The target was the Bsr6520 protein from Bradyrhizobium.

Target sequence: MKSPVVKRSIVVAGHKTSVSLEEAFWNGMKEISGLRNMTLSELVGEIDGNRQQGNLSSAIRLFVLDYFKSRAMAVQPDKVPAQ

Starting minibinder sequence: NLVKRLKNLVGSKSFLYNVRRIAKRLIKKYPGSPIATLAKLALATANTMLSILEAYESGEADEEHDEEFSELVKQMIEVAPLLKEVDKVLKAAQ

The two are predicted to dock like this:
Amino acid sequence: MKSPVVKRSIVVAGHKTSVSLEEAFWNGMKEISGLRNMTLSELVGEIDGNRQQGNLSSAIRLFVLDYFKSRAMAVQPDKVPAQ
Amino acid sequence: NLVKRLKNLVGSKSFLYNVRRIAKRLIKKYPGSPIATLAKLALATANTMLSILEAYESGEADEEHDEEFSELVKQMIEVAPLLKEVDKVLKAAQ
């Protein structure tokens, strides 16, 4: 596998922006945008507008990781086997 | 110095293969859960990091790979402790 990263063009605030993410991260973005009832472009625009550091792809990866980290911590996997 | 050692550890093939192994186990154990989703993200990160390491070994790496790898190291530092914690719980339950 030469590169597991998928490059896509996203329209952000009326401009095409190139974003490179792994398929799992694209799927995570799709899930979050669906839950928030917004388009992928709108979610990317929100992340870009709140970005304080790094490039856009990096900001998106951290956002997705943070989202699912928070949800995983709420489940507390160490308690599941005790049932 | 310590930060440099952590970055070198997280960016090693040995560490990345271990993350992949743990992630695959968690995906199988907790399908459809936020834990499995987090593990899929960690697996994808590790696979991308391994792909870049192969590009370095073959002499095909460029500046874009350097920047991407640096960012992936940051991500792995965030996610690896969570995967190791869950794996520890699974081993204790055996």

All structures and binding outcomes described here were computed, not measured.

## Mutant 1

The first mutant was L41->I + T45->E, both in binder helix 3. L41 sat among target residues A24, F25, V64, L65 and F68, while T45 grazed E22 and F25. Predicted binding was far weaker, and the starting design remained the parent. No reliable complex emerged. A β-branched isoleucine may fit this hydrophobic patch poorly, or the new glutamate may repel target E22.

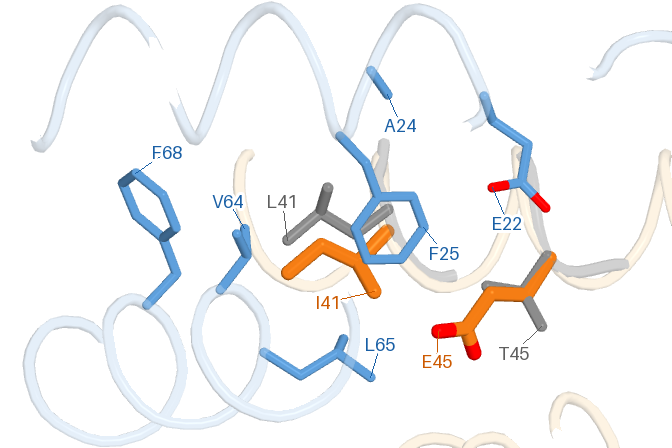
L41->I + T45->E overlaid on the parent's pose, with old side chains gray, new ones orange, and target residues, including E22, F25 and F68, blue. Each close-up shows one of several predicted models, with close polar atoms joined by dashes; the text counts only contacts that most of the models share.

## Mutant 2

P34->W replaced a helix 3 proline that rested against target R71 and A72. This change alone was predicted to weaken binding greatly, leaving the binder's placement uncertain. The large indole probably could not fit where the compact proline ring had been.

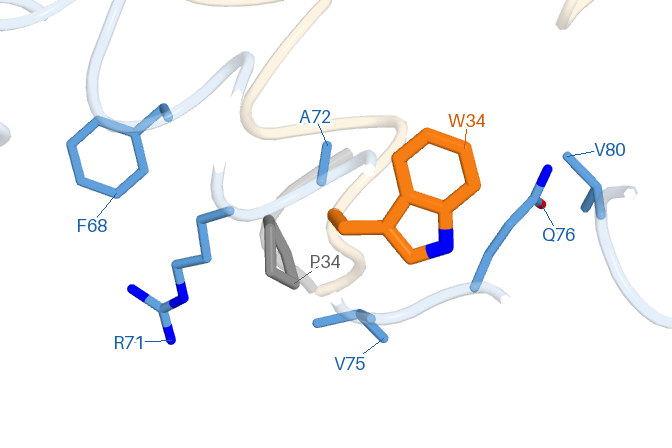
P34->W near target F68, R71, A72 and V75.

## Mutant 3

L41->F + E68->D enlarged the leucine on the target's hydrophobic patch and shortened a helix 4 glutamate that paired with target R61. The mutant was predicted to bind much more weakly and had no dependable pose. Crowding by the ring and an overstretched salt bridge were both plausible causes.

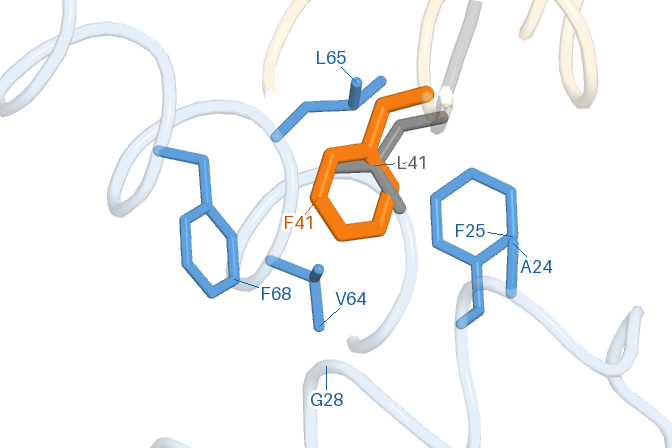
L41->F among target A24, F25, V64, L65 and F68.

## Mutant 4

L72->T + L82->K exchanged two helix 4 leucines, which touched target R61 and K69 respectively. The pair was predicted to bind more tightly and became the parent. T72 made no lasting contact, whereas K82 lay against target K69 and M73. Lysine's long hydrocarbon stem may have preserved leucine-like packing, although neither change could be credited separately.

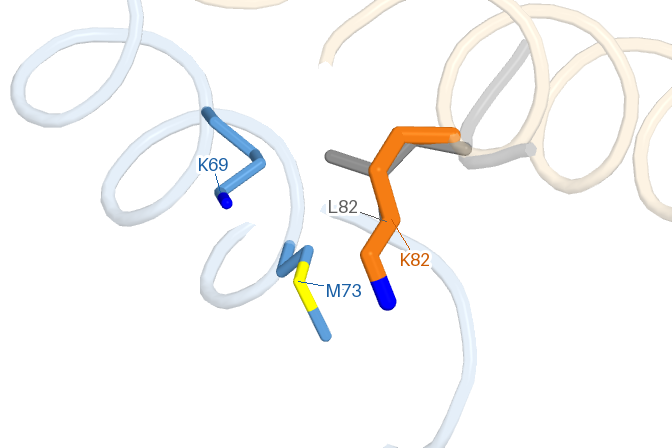
L82->K beside target K69 and M73.

## Mutant 5

N1->S + L41->N altered the binder's first residue, which had no stable target contact, and the leucine facing target F25, L65 and their neighbors. Computed binding fell sharply, and no convincing complex formed. The likelier cause was N41, since burying an amide among nonpolar groups sacrifices its hydrogen bonds to water.

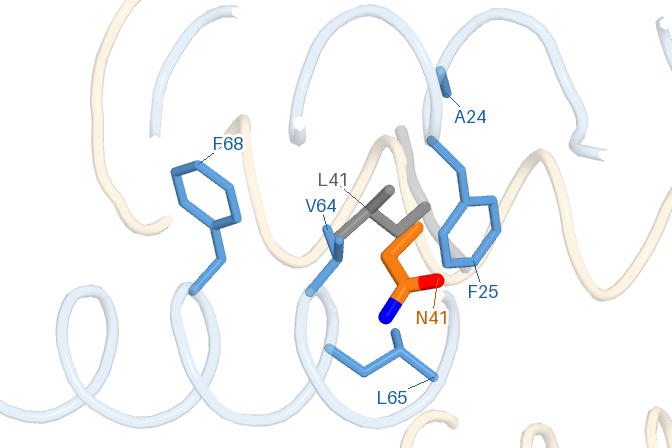
L41->N superimposed on the parent's pose, facing target F25, L65 and F68.

## Mutant 6

In A44->Y + E78->Y, tyrosines replaced an alanine touching target E22 and F25 and a glutamate salt-bridged to target K69. Much weaker binding was predicted, with no trustworthy placement. Excess bulk at either site, or loss of the charge pair, could have been responsible.

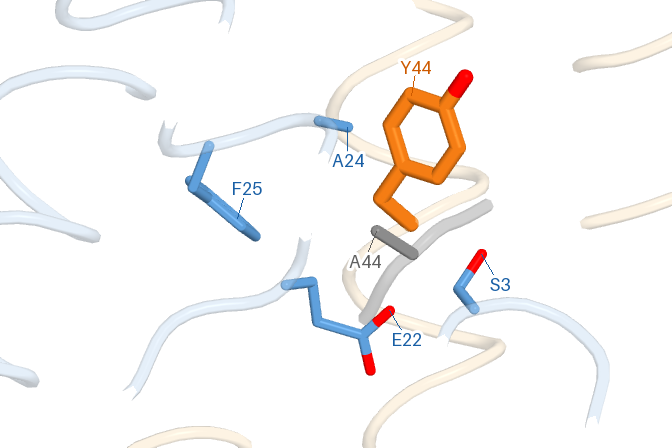
A44->Y near target S3, E22, A24 and F25.

## Mutant 7

L38->Q + E54->Q changed two helix 3 residues, the leucine lying against target K69 and A72 and the glutamate against target M1. The mutant was predicted to bind far more weakly, and its contacts could not be assigned. A polar amide at position 38 may have spoiled the nonpolar surface one turn from binder L41, though Q54 could also have contributed.

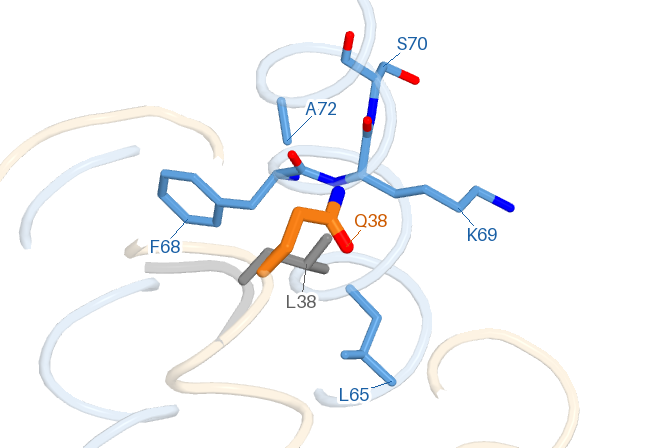
L38->Q placed on the parent's pose, near target F68, K69 and A72.

## Mutant 8

V86->I added one carbon to a helix 4 residue that only brushed target Q76. Predicted binding tightened, and the change was carried forward. I86 reached target P77. Binder Y30 also met P77 and hydrogen-bonded to its backbone, while binder P31 met target Q83. The larger side chain apparently helped gather the target's C-terminal tail against the binder.

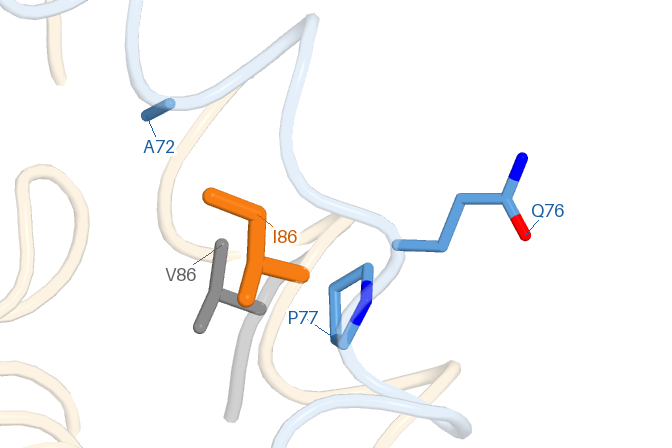
V86->I with target A72, Q76 and P77.

## Mutant 9

A44->N + E71->Y replaced binder residues that touched target E22 and S58 respectively. The calculation indicated far weaker binding and gave no well-defined complex. An aromatic ring might have crowded the surface around target S58, but its effect could not be separated from the asparagine's.

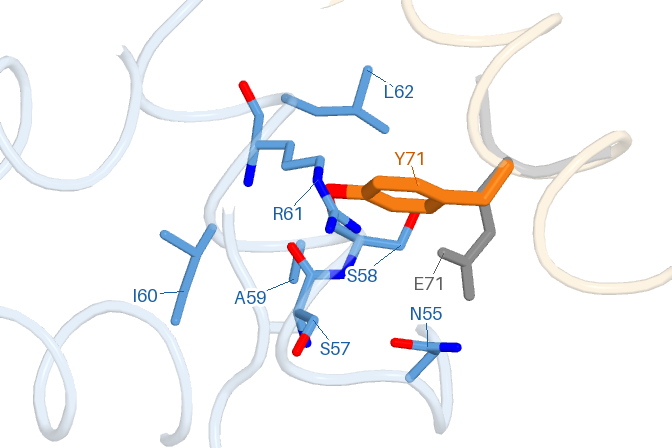
E71->Y overlaid on the parent's pose, near target N55, S58 and R61.

## Mutant 10

Y30->R removed the loop tyrosine that contacted target P77 and V80 and bonded to the P77 backbone. Predicted binding was essentially unchanged, so the parent was kept. R30 found no steady partner, and binder P31, I35 and A93 also lost their hold on the target's tail. Those contacts therefore seemed to contribute little.

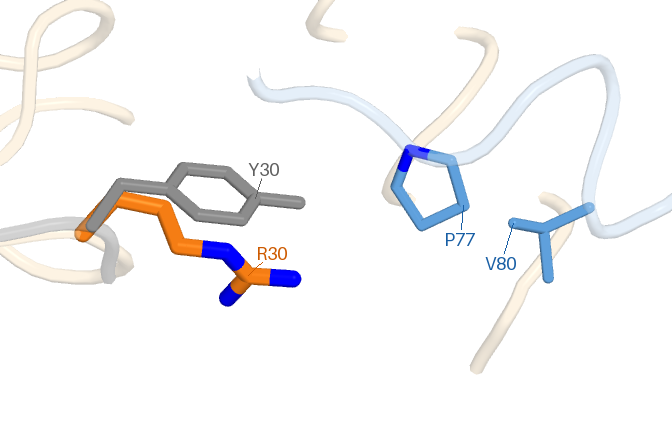
Y30->R with target P77 and V80.

## Mutant 11

E67->P + Q75->E altered helix 4, where E67 skimmed target N55 and Q75 lay against target R61 and L65. This mutant was predicted to bind far more tightly and became the parent.

The binder shifted on the target. E75 formed a salt bridge with target R61 and a hydrogen bond with N55, while P67 had no persistent contact. Binder T48 gained target P4, binder A55 and F69 gained target M1, and binder Y30 left the tail. The new charge pair may have favored this arrangement, or proline may have done so by constraining the backbone.

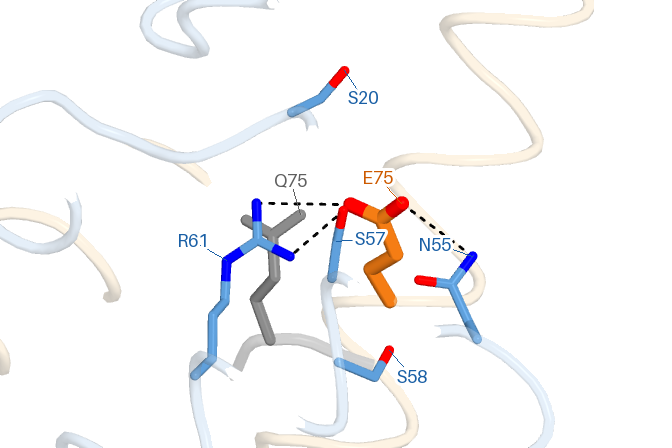
Q75->E, with the old binder laid onto the new pose, near target N55, S58 and R61.

## Mutant 12

S51->V + E75->Y changed a serine at the fringe of target M1 and P4 and the glutamate that engaged target N55 and R61. Modelled binding stayed about level, and neither change was kept. V51 touched target M1, Y75 spread over target S20, N55, S57 and R61, and binder E71 lost its hydrogen bond to N55. Added packing may have offset the lost polar bonds, or those bonds were worth little.

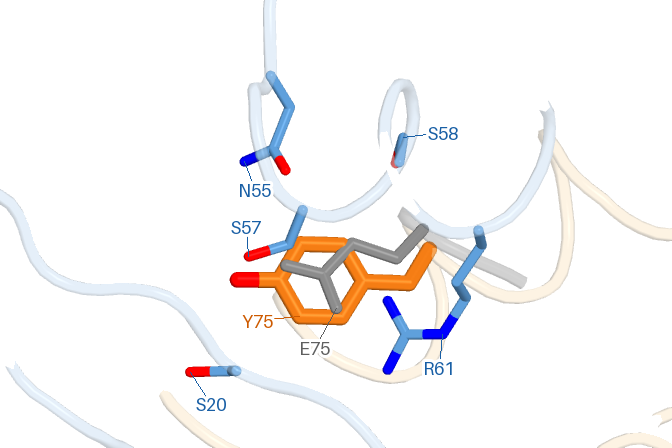
E75->Y among target S20, N55, S57 and R61.

## Mutant 13

K82->R replaced a lysine that now lay across target L62 and L65 and paired with D66, close to the target's positively charged K69. No appreciable difference in binding was predicted, and the lysine stayed. Arginine reproduced both packing and salt bridge, so the two long, basic side chains appeared interchangeable.

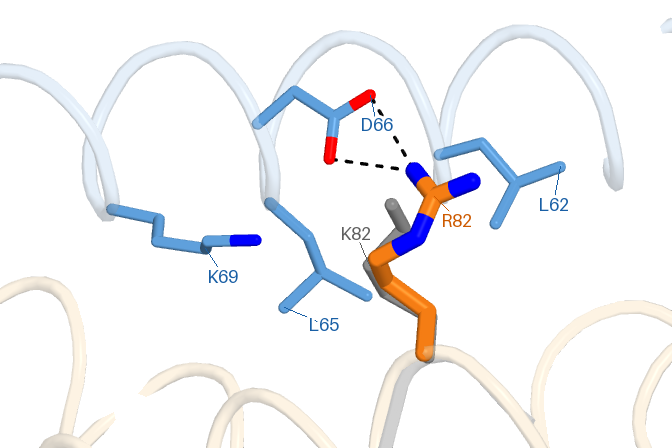
K82->R beside target L62, L65, D66 and K69.

## Mutant 14

T48->H + M76->N changed a threonine that touched target P4 and hydrogen-bonded to E22, and a methionine resting on target R61. The mutant was predicted to bind about as tightly as the parent and was set aside. H48 kept the bond to E22, which may explain its tolerance. N76 made no regular contact, suggesting that the methionine was dispensable.

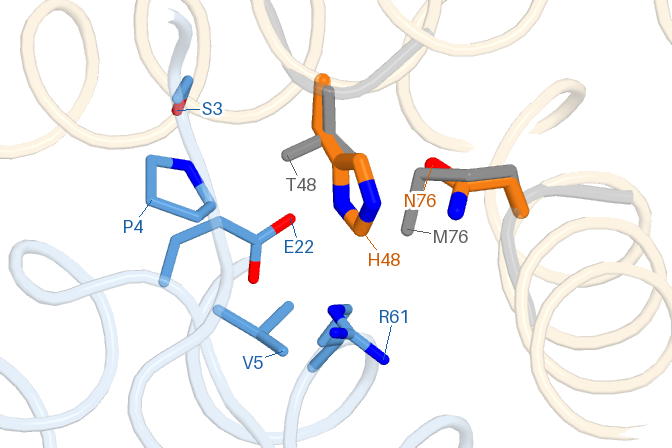
T48->H + M76->N with target P4, E22 and R61.

## Mutant 15

E71->N + K82->M neutralized the glutamate hydrogen-bonded to target N55 and the lysine paired with target D66. Predicted affinity held steady, leaving the parent in place. N71 still bonded to N55, and M82 still covered target L62, L65 and D66. Packing may matter more than charge at position 82, or relief of repulsion from target K69 balanced the lost salt bridge.

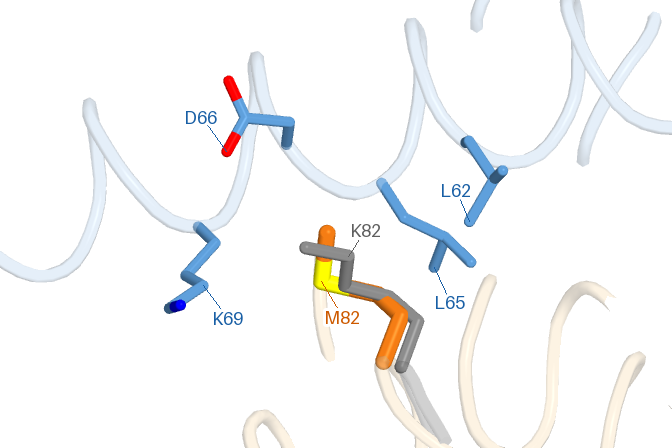
K82->M against target L62, L65 and D66.

## Mutant 16

E85->S + I86->T shortened a glutamate salt-bridged to target K69 and an isoleucine touching target L65. Expected binding was comparable, and the parent was retained. S85 hydrogen-bonded to K69, while T86 only grazed L65 and K69. This end of helix 4 seemed to tolerate smaller polar residues.

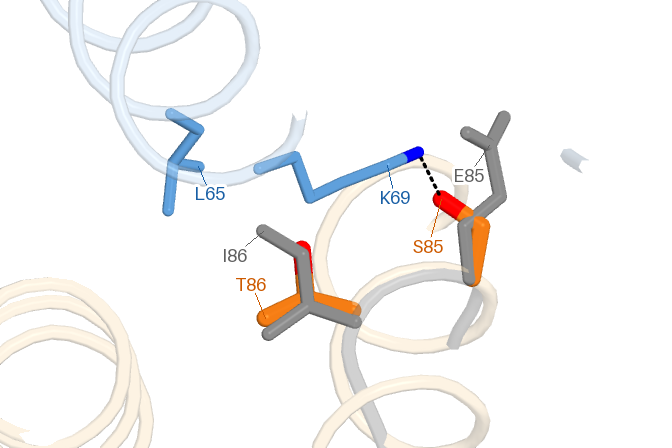
E85->S + I86->T near target L65 and K69.

## Mutant 17

A44->L + E78->Y enlarged the binder residues contacting target E22 and S58 respectively. The result was a large loss of predicted binding. L44 made only glancing contact with target S3, E22 and A24, and Y78 met target Q53 and S58. Meanwhile, binder L41 lost target V64 and L65, and binder P34 lost target A72. Bulk at one or both sites probably levered helix 3 away from the hydrophobic patch.

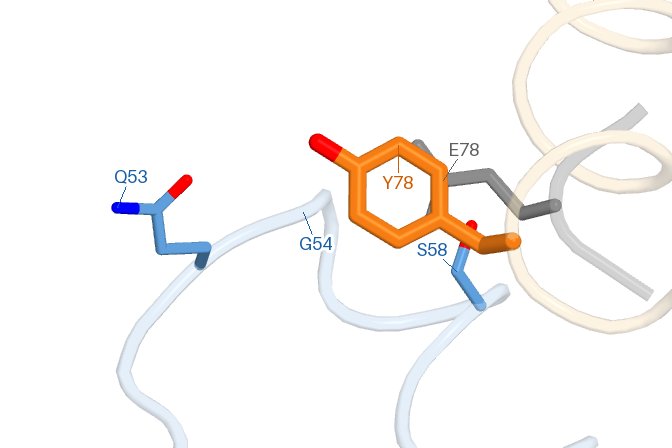
E78->Y beside target Q53, G54 and S58.

## Mutant 18

A44->N, now made alone, replaced the alanine against target E22. Computed binding scarcely moved, so alanine was retained. N44 touched target E22 and A24 and hydrogen-bonded to the A24 backbone, but binder T48 lost target P4, perhaps cancelling any gain. This tolerance pointed to E71->Y as the problem in mutant 9, although the parent and pose had since changed.

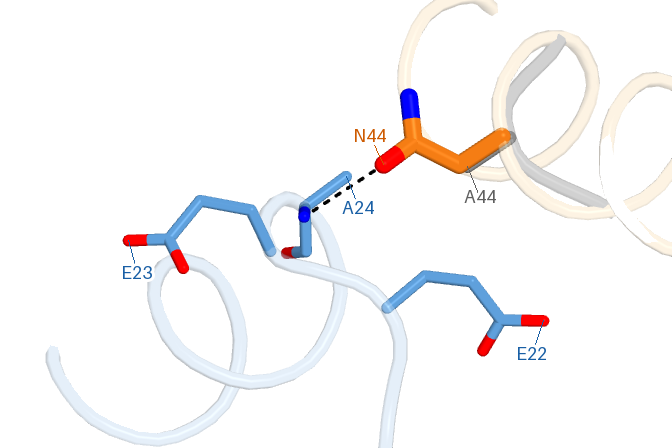
A44->N with target E22, E23 and A24.

## Mutant 19

T48->S + E75->Q trimmed the threonine contacting target P4 and E22 and restored glutamine opposite target N55 and R61. The mutant was predicted to bind much like the parent and was not adopted. S48 kept the hydrogen bond to E22, Q75 hydrogen-bonded to N55 and R61, and binder A55 lost target M1. Charge at position 75 thus seemed unnecessary, hinting that P67 had mattered in mutant 11, though it was never tested alone.

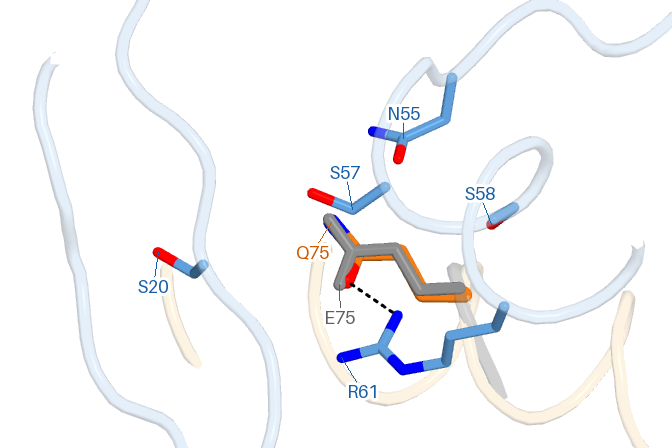
E75->Q near target N55, S58 and R61.

## What the predictions favored

The best design was mutant 11, which carried E67->P + L72->T + Q75->E + L82->K + V86->I. It gave a confidently modelled interface and was predicted to bind far more tightly than the starting design.

Final sequence: NLVKRLKNLVGSKSFLYNVRRIAKRLIKKYPGSPIATLAKLALATANTMLSILEAYESGEADEEHDPEFSETVKEMIEVAPKLKEIDKVLKAAQ

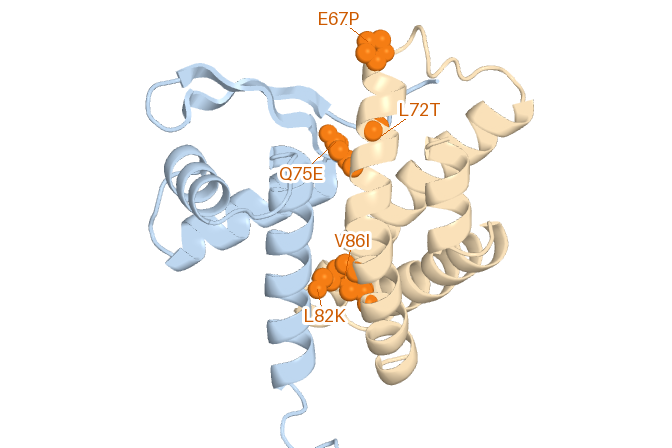
The final complex, with the target pale blue, the binder pale orange, and side chains that differ from the start as orange spheres.

On binder helix 3, the predictions favored a closely fitting nonpolar face: L41 on target A24, F25, V64, L65 and F68, L38 on F68 and K69, and compact P34 beside R71 and A72. Position 44 accepted alanine or asparagine, and position 48 accepted threonine, serine or histidine, each hydrogen-bonding to target E22.

Helix 4 was more permissive. With P67 and T72 in place, it suited a hydrogen-bonding residue at 71 for target N55, a side chain at 75 that reached target N55 and R61, and a long one at 82 across target L62 and L65. Salt bridges at 75, 82 and 85 appeared replaceable, as did contacts with the target's tail.

The clearest thing to avoid was tryptophan at binder position 34. The predictions also disfavored every mutant that replaced L41, put glutamine at 38, placed leucine or tyrosine at 44, or introduced tyrosine at 71 or 78, although each of these changes was tested only alongside another.